Engineer: The target is a DUF1993 domain-containing protein from Pseudomonadota.

Target sequence: MSLSMYSASVPVFRKMLGSLAAVLEKAETHALERKIEPAALLQARLFPDMFPLIKQVQIATDFAKGASARLAGADAPRYEDNEQTFAELQQRITKTLGYIETLAQEAIDASGERPVTHGAGERARHFERGDDYLTGFVLPNFMFHVTTAYAILRHNGVPLGKRDFLGIS

Starting minibinder: RDFAADYSDEELAALARENIGVMESELRFGRFINPGRRAAAEQRLALHREKLAAGDYSAIIDNME

Predicted starting complex, target first:
């Protein structure tokens, strides 16, 4: 597959959110087997002022959802940030994947030279080009949060490796 | 949510207060690997407190984007 706005966005989000779901499943299994309260993992942080696992997953899905919608010229659905369990995080990932798969590839492929506004009001961020938005802002942020979620769990002893992050068996 | 732009100032302040609470709890009851990590946590707490008091949400927004 050659590189396009679509091929660098939705399929990348799909692959990495799929990997994140598998990582979270391993974390939940680990908690059950070791008799760890799920909240001990779900609320874990790498450092006290960094966001916990739950927030890392929420933000990762929000980047995938919001960016895909903006590149497609659509309005993203709103999700509440109220997850408290591994199952609810899995549901959020499933909803996110279901939504971004509805977006038209042609619309996303047309976004490379189009201005993008991320957010609204005085904190809105403006990008002159969709390709710079995707490659310089969205993808780095998305990968940061997926990686941080992985790192929180690995740091807490969940039996994960690089293959789990990459989604290869 | 759609990142920091989709949060009101009150919501950002609430997230900042939550992080401050976690840092305070860790400094009071937590175990640190070494004195350097404790000192870093104290510095981060002071930073978050100062910014929140000034109505500056950049420290909490940095966690989002």
């Amino acid at each position: 597959m050659s590189l396009s706005m679509y091929s660098a966005s939705v399929p990348v989000f799909r692959k990495m959110l799929g990997s994140l779901a598998a990582v979270l499943e391993k974390a939940e299994t680990h908690a059950l087997e070791r008799k760890i309260e799920p909240a001990a993992l779900l609320q874990a942080r790498l450092f006290p002022d960094m966001f916990p696992l739950i927030k890392q997953v929420q933000i990762a899905t929000d980047f995938a959802k919001g960016a895909s919608a903006r590149l497609a010229g659509a309005d993203a659905p709103r999700y509440e940030d109220n997850e408290q369990t591994f199952a609810e995080l899995q549901q959020r990932i499933t909803k996110t994947l279901g939504y971004i798969e509805t977006l038209a590839q042609e619309a996303i492929d047309a976004s490379g030279e189009r201005p993008v506004t991320h957010g609204a009001g005085e904190r809105a961020r403006h990008f002159e080009r969709g390709d710079d938005y995707l490659t310089g802002f969205v993808l780095p942020n998305f990968m940061f949060h997926v990686t941080t979620a992985y790192a929180i769990l690995r740091h807490n002893g969940v039996p994960l490796g690089k293959r789990d992050f990459l989604g290869i068996s | 949510r759609d990142f920091a732009a989709d949060y009101s100032d009150e919501e950002l302040a609430a997230l900042a207060r939550e992080n401050i609470g976690v840092m305070e709890s860790e400094l009071r009851f937590g175990r640190f690997i070494n004195p350097g990590r404790r000192a870093a946590a104290e510095q981060r707490l002071a930073l978050h407190r100062e910014k929140l008091a000034a109505g500056d949400y950049s420290a909490i927004i940095d966690n989002m984007e």

Analyst: All structures and binding outcomes here are computed predictions, not measurements.

Engineer: How does the binder fare with L12F and R37T?

Analyst: It scores level with the starting design, which remains the parent sequence. Binder Phe12 rests against target Arg123 as leucine did, and Thr37 takes over arginine's contact with target Phe47. Elsewhere, a salt bridge to target Arg45 appears while some backbone hydrogen bonds go.

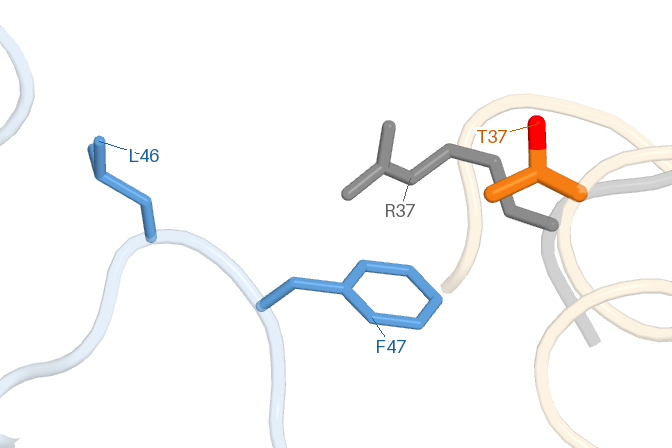
R37T beside target Leu46 and Phe47, with the old side chain gray, the new one orange and target residues blue. Throughout, dashed lines are the polar contacts of just the one model drawn; only those that persist from model to model count as bonds in the text.

Engineer: What about F3Y with I60L?

Analyst: The calculation has no real preference, so the parent sequence stays. The pose shifts, and binder loop residue 3 leaves target Phe63 and His118 for Phe51 and Ile59, hydrogen bonding to Lys55. In helix 3, Leu60 lacks isoleucine's contact with target Phe51.

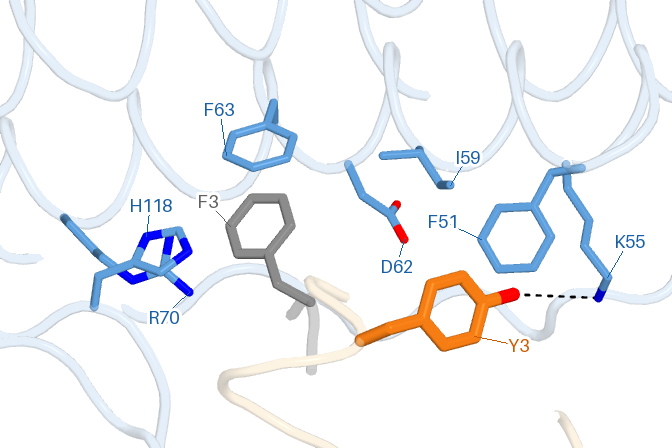
F3Y among target Phe51, Lys55, Ile59, Phe63 and His118.

Engineer: And V22W with E65L?

Analyst: This candidate roughly ties in silico and is not kept. Binder Trp22 lies against target Arg45 as valine did, finding no new partner despite its bulk. The binder's terminal Glu65 packed on target Phe137, whereas leucine only grazes that area.

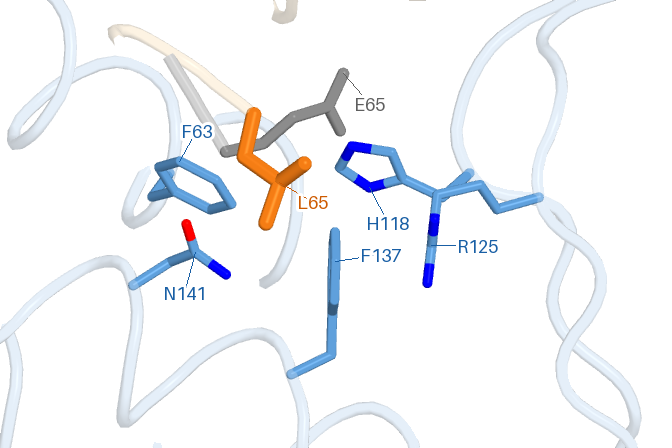
E65L near target Phe63, His118, Phe137 and Asn141.

Engineer: What do F3M and M23Y do?

Analyst: They score below the parent sequence. Binder Met3 keeps phenylalanine's partners and adds target Ile59 and Asp62, while Tyr23 in helix 1 adds target Phe47 and a hydrogen bond to Asp49. However, binder Asn19, Ala41 and Arg44 lose contacts with that same target loop, so tyrosine may crowd its neighbors.

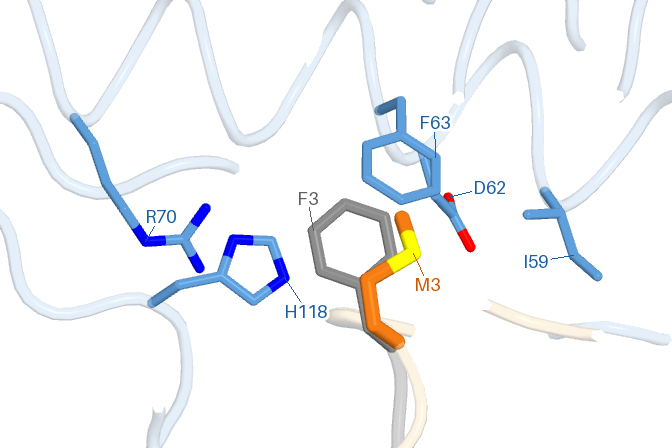
F3M among target Ile59, Asp62, Phe63 and His118.

Engineer: How about A5S and N19T?

Analyst: The calculation favors this candidate, and it becomes the parent sequence. Binder Ser5 keeps alanine's contact with target Gly119 but not Arg123. In helix 1, Asn19 hydrogen bonded to target Arg45 and the Asp49 backbone, while threonine simply sits against Asp49. These changes, mostly losses, do not explain the gain.

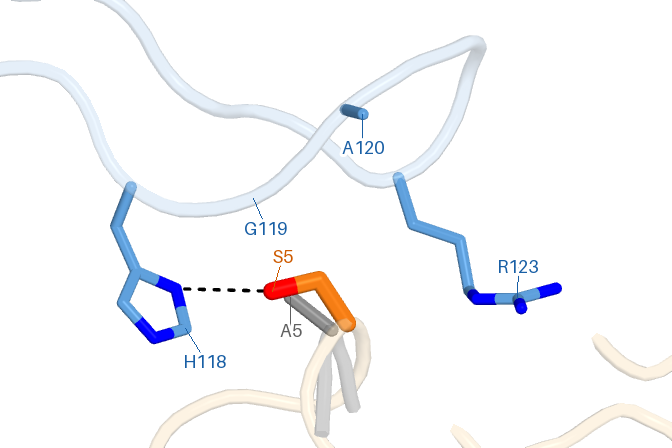
A5S beside target His118, Gly119, Ala120 and Arg123.

Engineer: What happens with V22A and N63Q?

Analyst: They score far below the parent sequence. In helix 3, binder Asn63 hydrogen bonded to the target's Asp49 backbone and lay against Phe51, but glutamine only brushes Asp49. The smaller Ala22 largely loses target Arg45 and Pro48. The pose also shifts, so the blame is hard to assign.

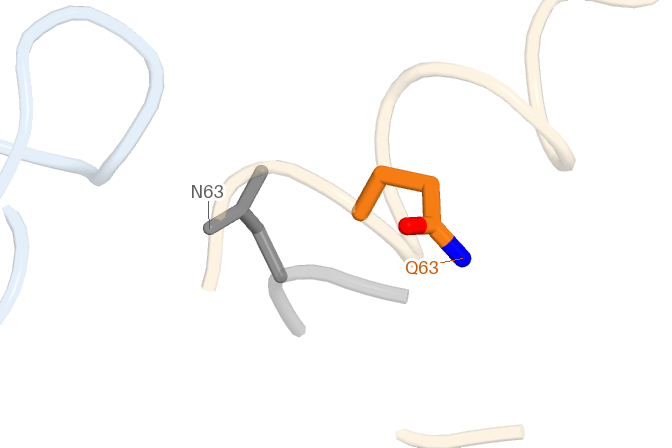
N63Q with the old binder laid onto the new pose, and no target residue near enough to draw.

Engineer: And R1K, D2Q and E18M together?

Analyst: That candidate underperforms in silico. Neutral Gln2 lies against target Lys65 and Gly66 but gives up aspartate's salt bridge to Arg70, a plausible cost. Binder residue 1 moves its backbone hydrogen bond from target Asp62 to Asp81, and Met18 loses glutamate's faint touch on target Arg45.

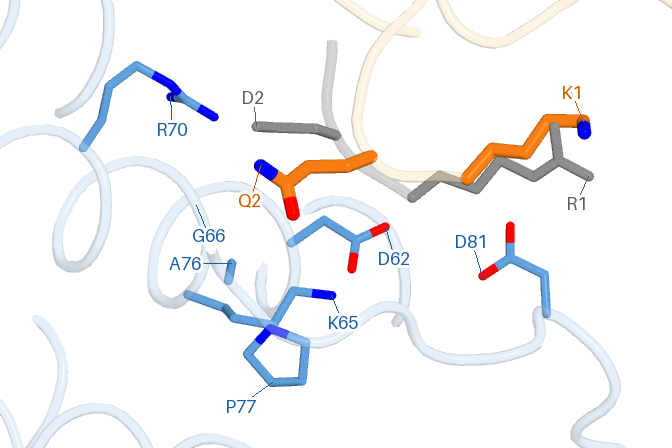
R1K and D2Q near target Asp62, Lys65, Gly66, Arg70 and Asp81.

Engineer: What comes of S5D, I61L and E65Q?

Analyst: They are disfavored by the calculation. Binder residue 5 moves from target Gly119 to His118, and residue 61 still only skims target Arg123. Gln65 hydrogen bonds to target Arg125, which glutamate scarcely reached. The contacts offer no clear reason for the decline.

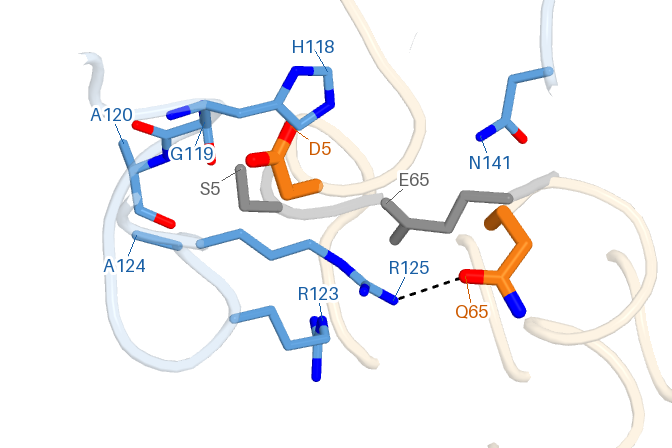
S5D and E65Q near target His118, Gly119, Arg123 and Arg125.

Engineer: How do V22A, M23L and A59V compare?

Analyst: They outperform the parent sequence in silico, and all are carried forward. In helix 1, Ala22 retains target Arg45 and Pro48, and Leu23 retains target Pro48 and Asp49. Binder residue 59 has no lasting target contact before or after. Elsewhere, binder Leu15, Met64 and Glu65 gain packing on target Lys55, Ile59 and Arg125, respectively. The shorter side chains may let the binder settle better, though no edit is isolated.

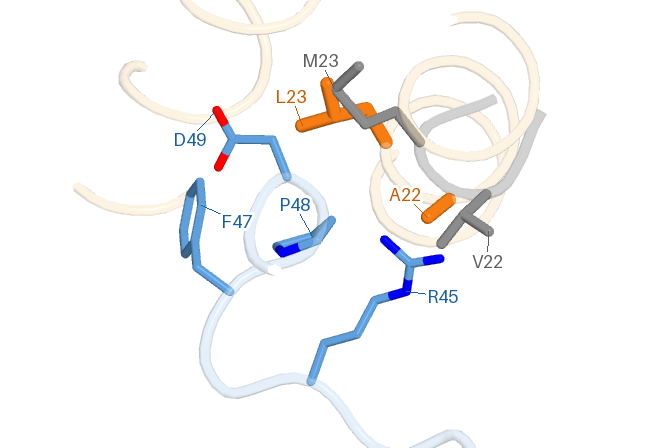
M23L and V22A beside target Arg45, Phe47, Pro48 and Asp49.

Engineer: What about A41V, A54Q and N63Q?

Analyst: This candidate scores below the new parent sequence. In helix 2, Val41 meets target Phe47 as alanine did, and residue 54 stays off the interface. Binder Gln63 adds target Met50 and a hydrogen bond to the Phe51 backbone. Yet binder Phe3 loses target Phe63 and Gly66, which may outweigh those local gains.

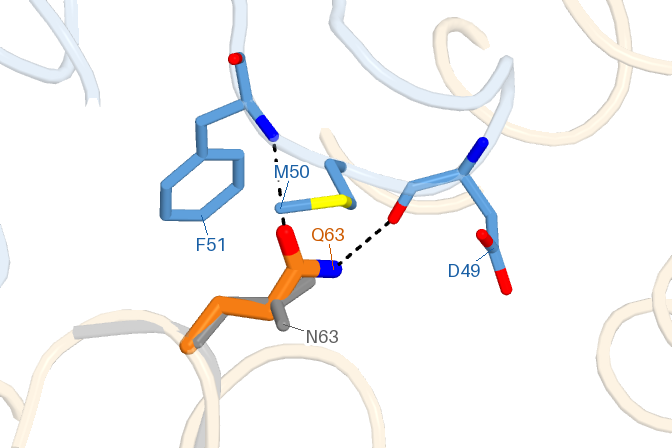
N63Q beside target Asp49, Met50 and Phe51.

Engineer: Suppose A41V and N63Q come with R37Y instead?

Analyst: The calculation strongly disfavors that combination. Binder Tyr37 and Val41 both keep target Phe47, and Gln63 makes the same additions. The cost may lie in the binder's opening loop, where Arg1 loses its backbone hydrogen bond to target Asp62 and Phe3 again leaves target Phe63 and Gly66.

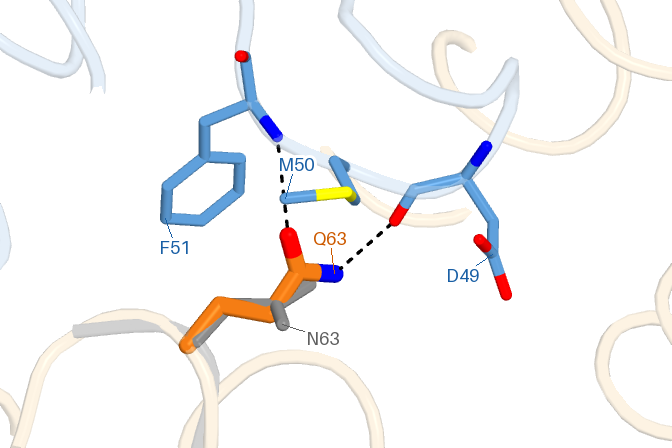
N63Q with target Asp49, Met50 and Phe51.

Engineer: And A40I, R44K and I61V?

Analyst: They underperform by a wide margin in silico. Binder Ile40 packs on target Phe47, which alanine hardly reached, and Lys44 preserves arginine's salt bridge to target Asp49. The shorter Val61 nearly loses target Arg123, and binder Phe3, Met64 and Glu65 each shed some packing. Conserving the charge at 44 is not enough in this combination.

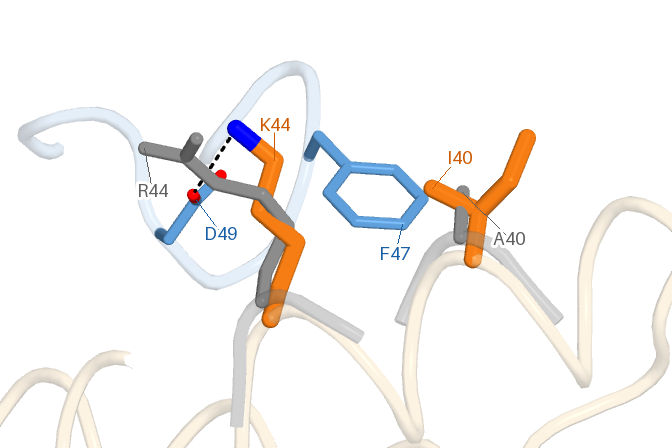
R44K and A40I beside target Phe47 and Asp49.

Engineer: What do just A41V and N63Q give?

Analyst: The pair scores below the parent sequence. Binder Val41 stays on target Phe47, and Gln63 keeps asparagine's contacts while adding a hydrogen bond to the target's Phe51 backbone. Other losses may matter more: binder Phe3 parts from target Gly66 and Arg70, and Met64 from target Ile59.

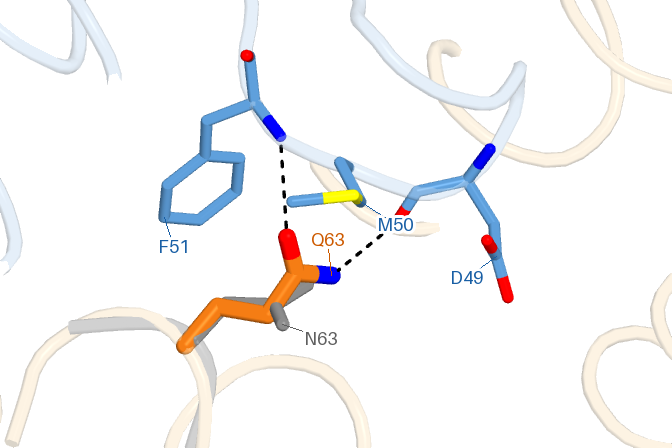
N63Q next to target Asp49, Met50 and Phe51.

Engineer: How about S5A, Y7W and R44P?

Analyst: They are heavily disfavored by the calculation. Without serine's hydroxyl, binder Ala5 loses the hydrogen bond to the target's Ala120 backbone. Trp7 fails to replace tyrosine's hydrogen bonds to target Lys55 and Asp81. Pro44 still touches target Asp49 but cannot form a salt bridge, and proline may strain helix 2. Any of these could contribute.

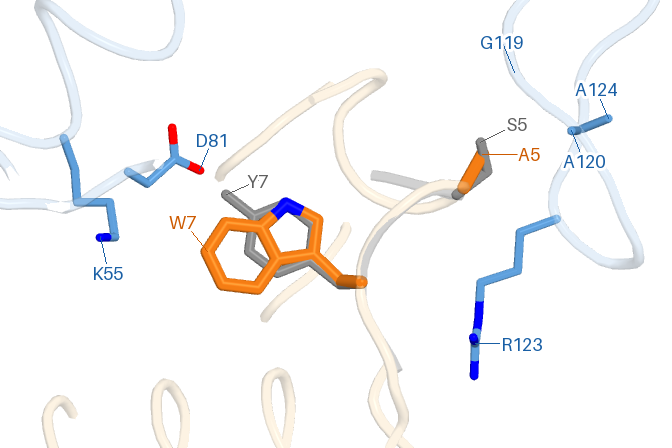
S5A and Y7W near target Lys55, Asp81, Ala120 and Arg123.

Engineer: What about R37Y with A41V?

Analyst: This candidate underperforms in silico. Both binder positions still meet target Phe47, and binder Arg44 joins them, so the contacts leave the drop unexplained. Adding R37Y also deepened the loss with A41V and N63Q, which suggests that tyrosine suits this spot less than arginine.

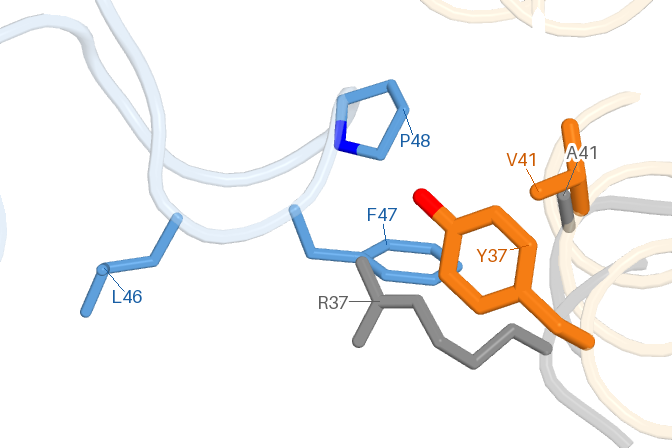
R37Y and A41V beside target Leu46, Phe47 and Pro48.

Engineer: And N34S with N63Q?

Analyst: The calculation disfavors them. Binder loop residue 34 has no stable target contact either way, while Gln63 again adds a hydrogen bond to the target's Phe51 backbone. Since R37Y and A41V also fare worse with N63Q than without it, glutamine looks like a liability. Perhaps its longer polar side chain costs more to bury and hold still than the bond repays.

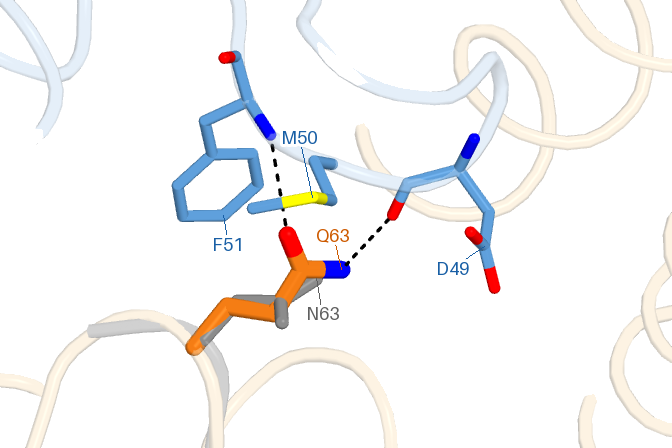
N63Q alongside target Asp49, Met50 and Phe51.

Engineer: How does A41V do with N63M?

Analyst: It scores above the parent sequence, and both edits are kept. Binder Val41 remains on target Phe47. Met63 gives up asparagine's hydrogen bond and lies along target Asp49, Met50 and Phe51. The candidate with only A41V and N63Q differs at this position alone, so methionine is preferred to glutamine, probably because a flexible nonpolar chain suits this surface. Whether Val41 itself helps is unresolved.

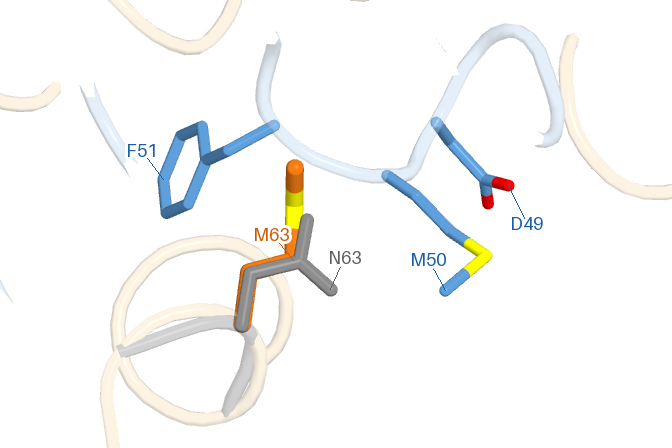
N63M beside target Asp49, Met50 and Phe51.

Engineer: Which design comes out best overall?

Analyst: That one, carrying A5S, N19T, V22A, M23L, A41V, A59V and N63M. It scores far above the start, and its interface is predicted with confidence.

Final sequence: RDFASDYSDEELAALARETIGALESELRFGRFINPGRRAAVEQRLALHREKLAAGDYSVIIDMME

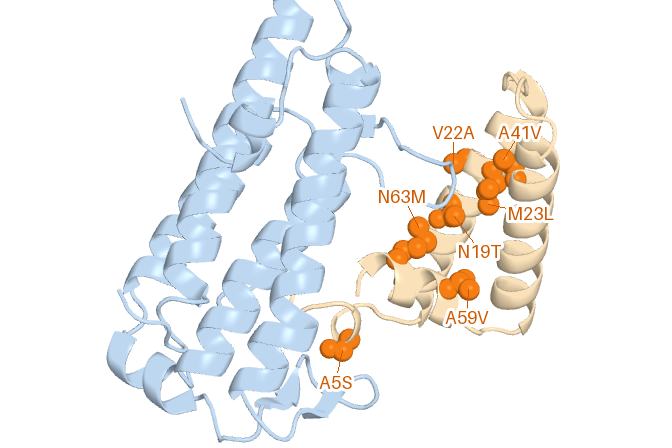
The whole final complex, with the target pale blue, the binder pale orange and side chains that differ from the start as orange spheres.

Engineer: So what does this target want from a binder?

Analyst: The predictions favor close packing around the target loop from Arg45 to Phe51. Compact binder residues Thr19, Ala22 and Leu23 line it from helix 1, Arg37 and Val41 meet target Phe47, and nonpolar Leu15, Met63 and Met64 cover target Phe51. Target Asp49 takes a salt bridge from binder Arg44 and a hydrogen bond from binder His48.

They also favor a well-anchored opening loop, with the binder's aromatic Phe3 against target Phe63, Gly66, Arg70 and His118, and hydroxyl side chains at binder positions 5 and 7 for hydrogen bonding. The binder's acidic Asp2, Asp6, Asp9 and Glu65 pair with target Arg70, Arg78, Arg123 and Arg125, respectively.

The clearest things to avoid in the binder are glutamine at 63 and tyrosine at 37. Candidates that replace Asp2, Tyr7 or Arg44 are also disfavored, although those edits never appear alone. An extra local contact is no guarantee of better predicted binding, especially when Phe3 loses packing in exchange.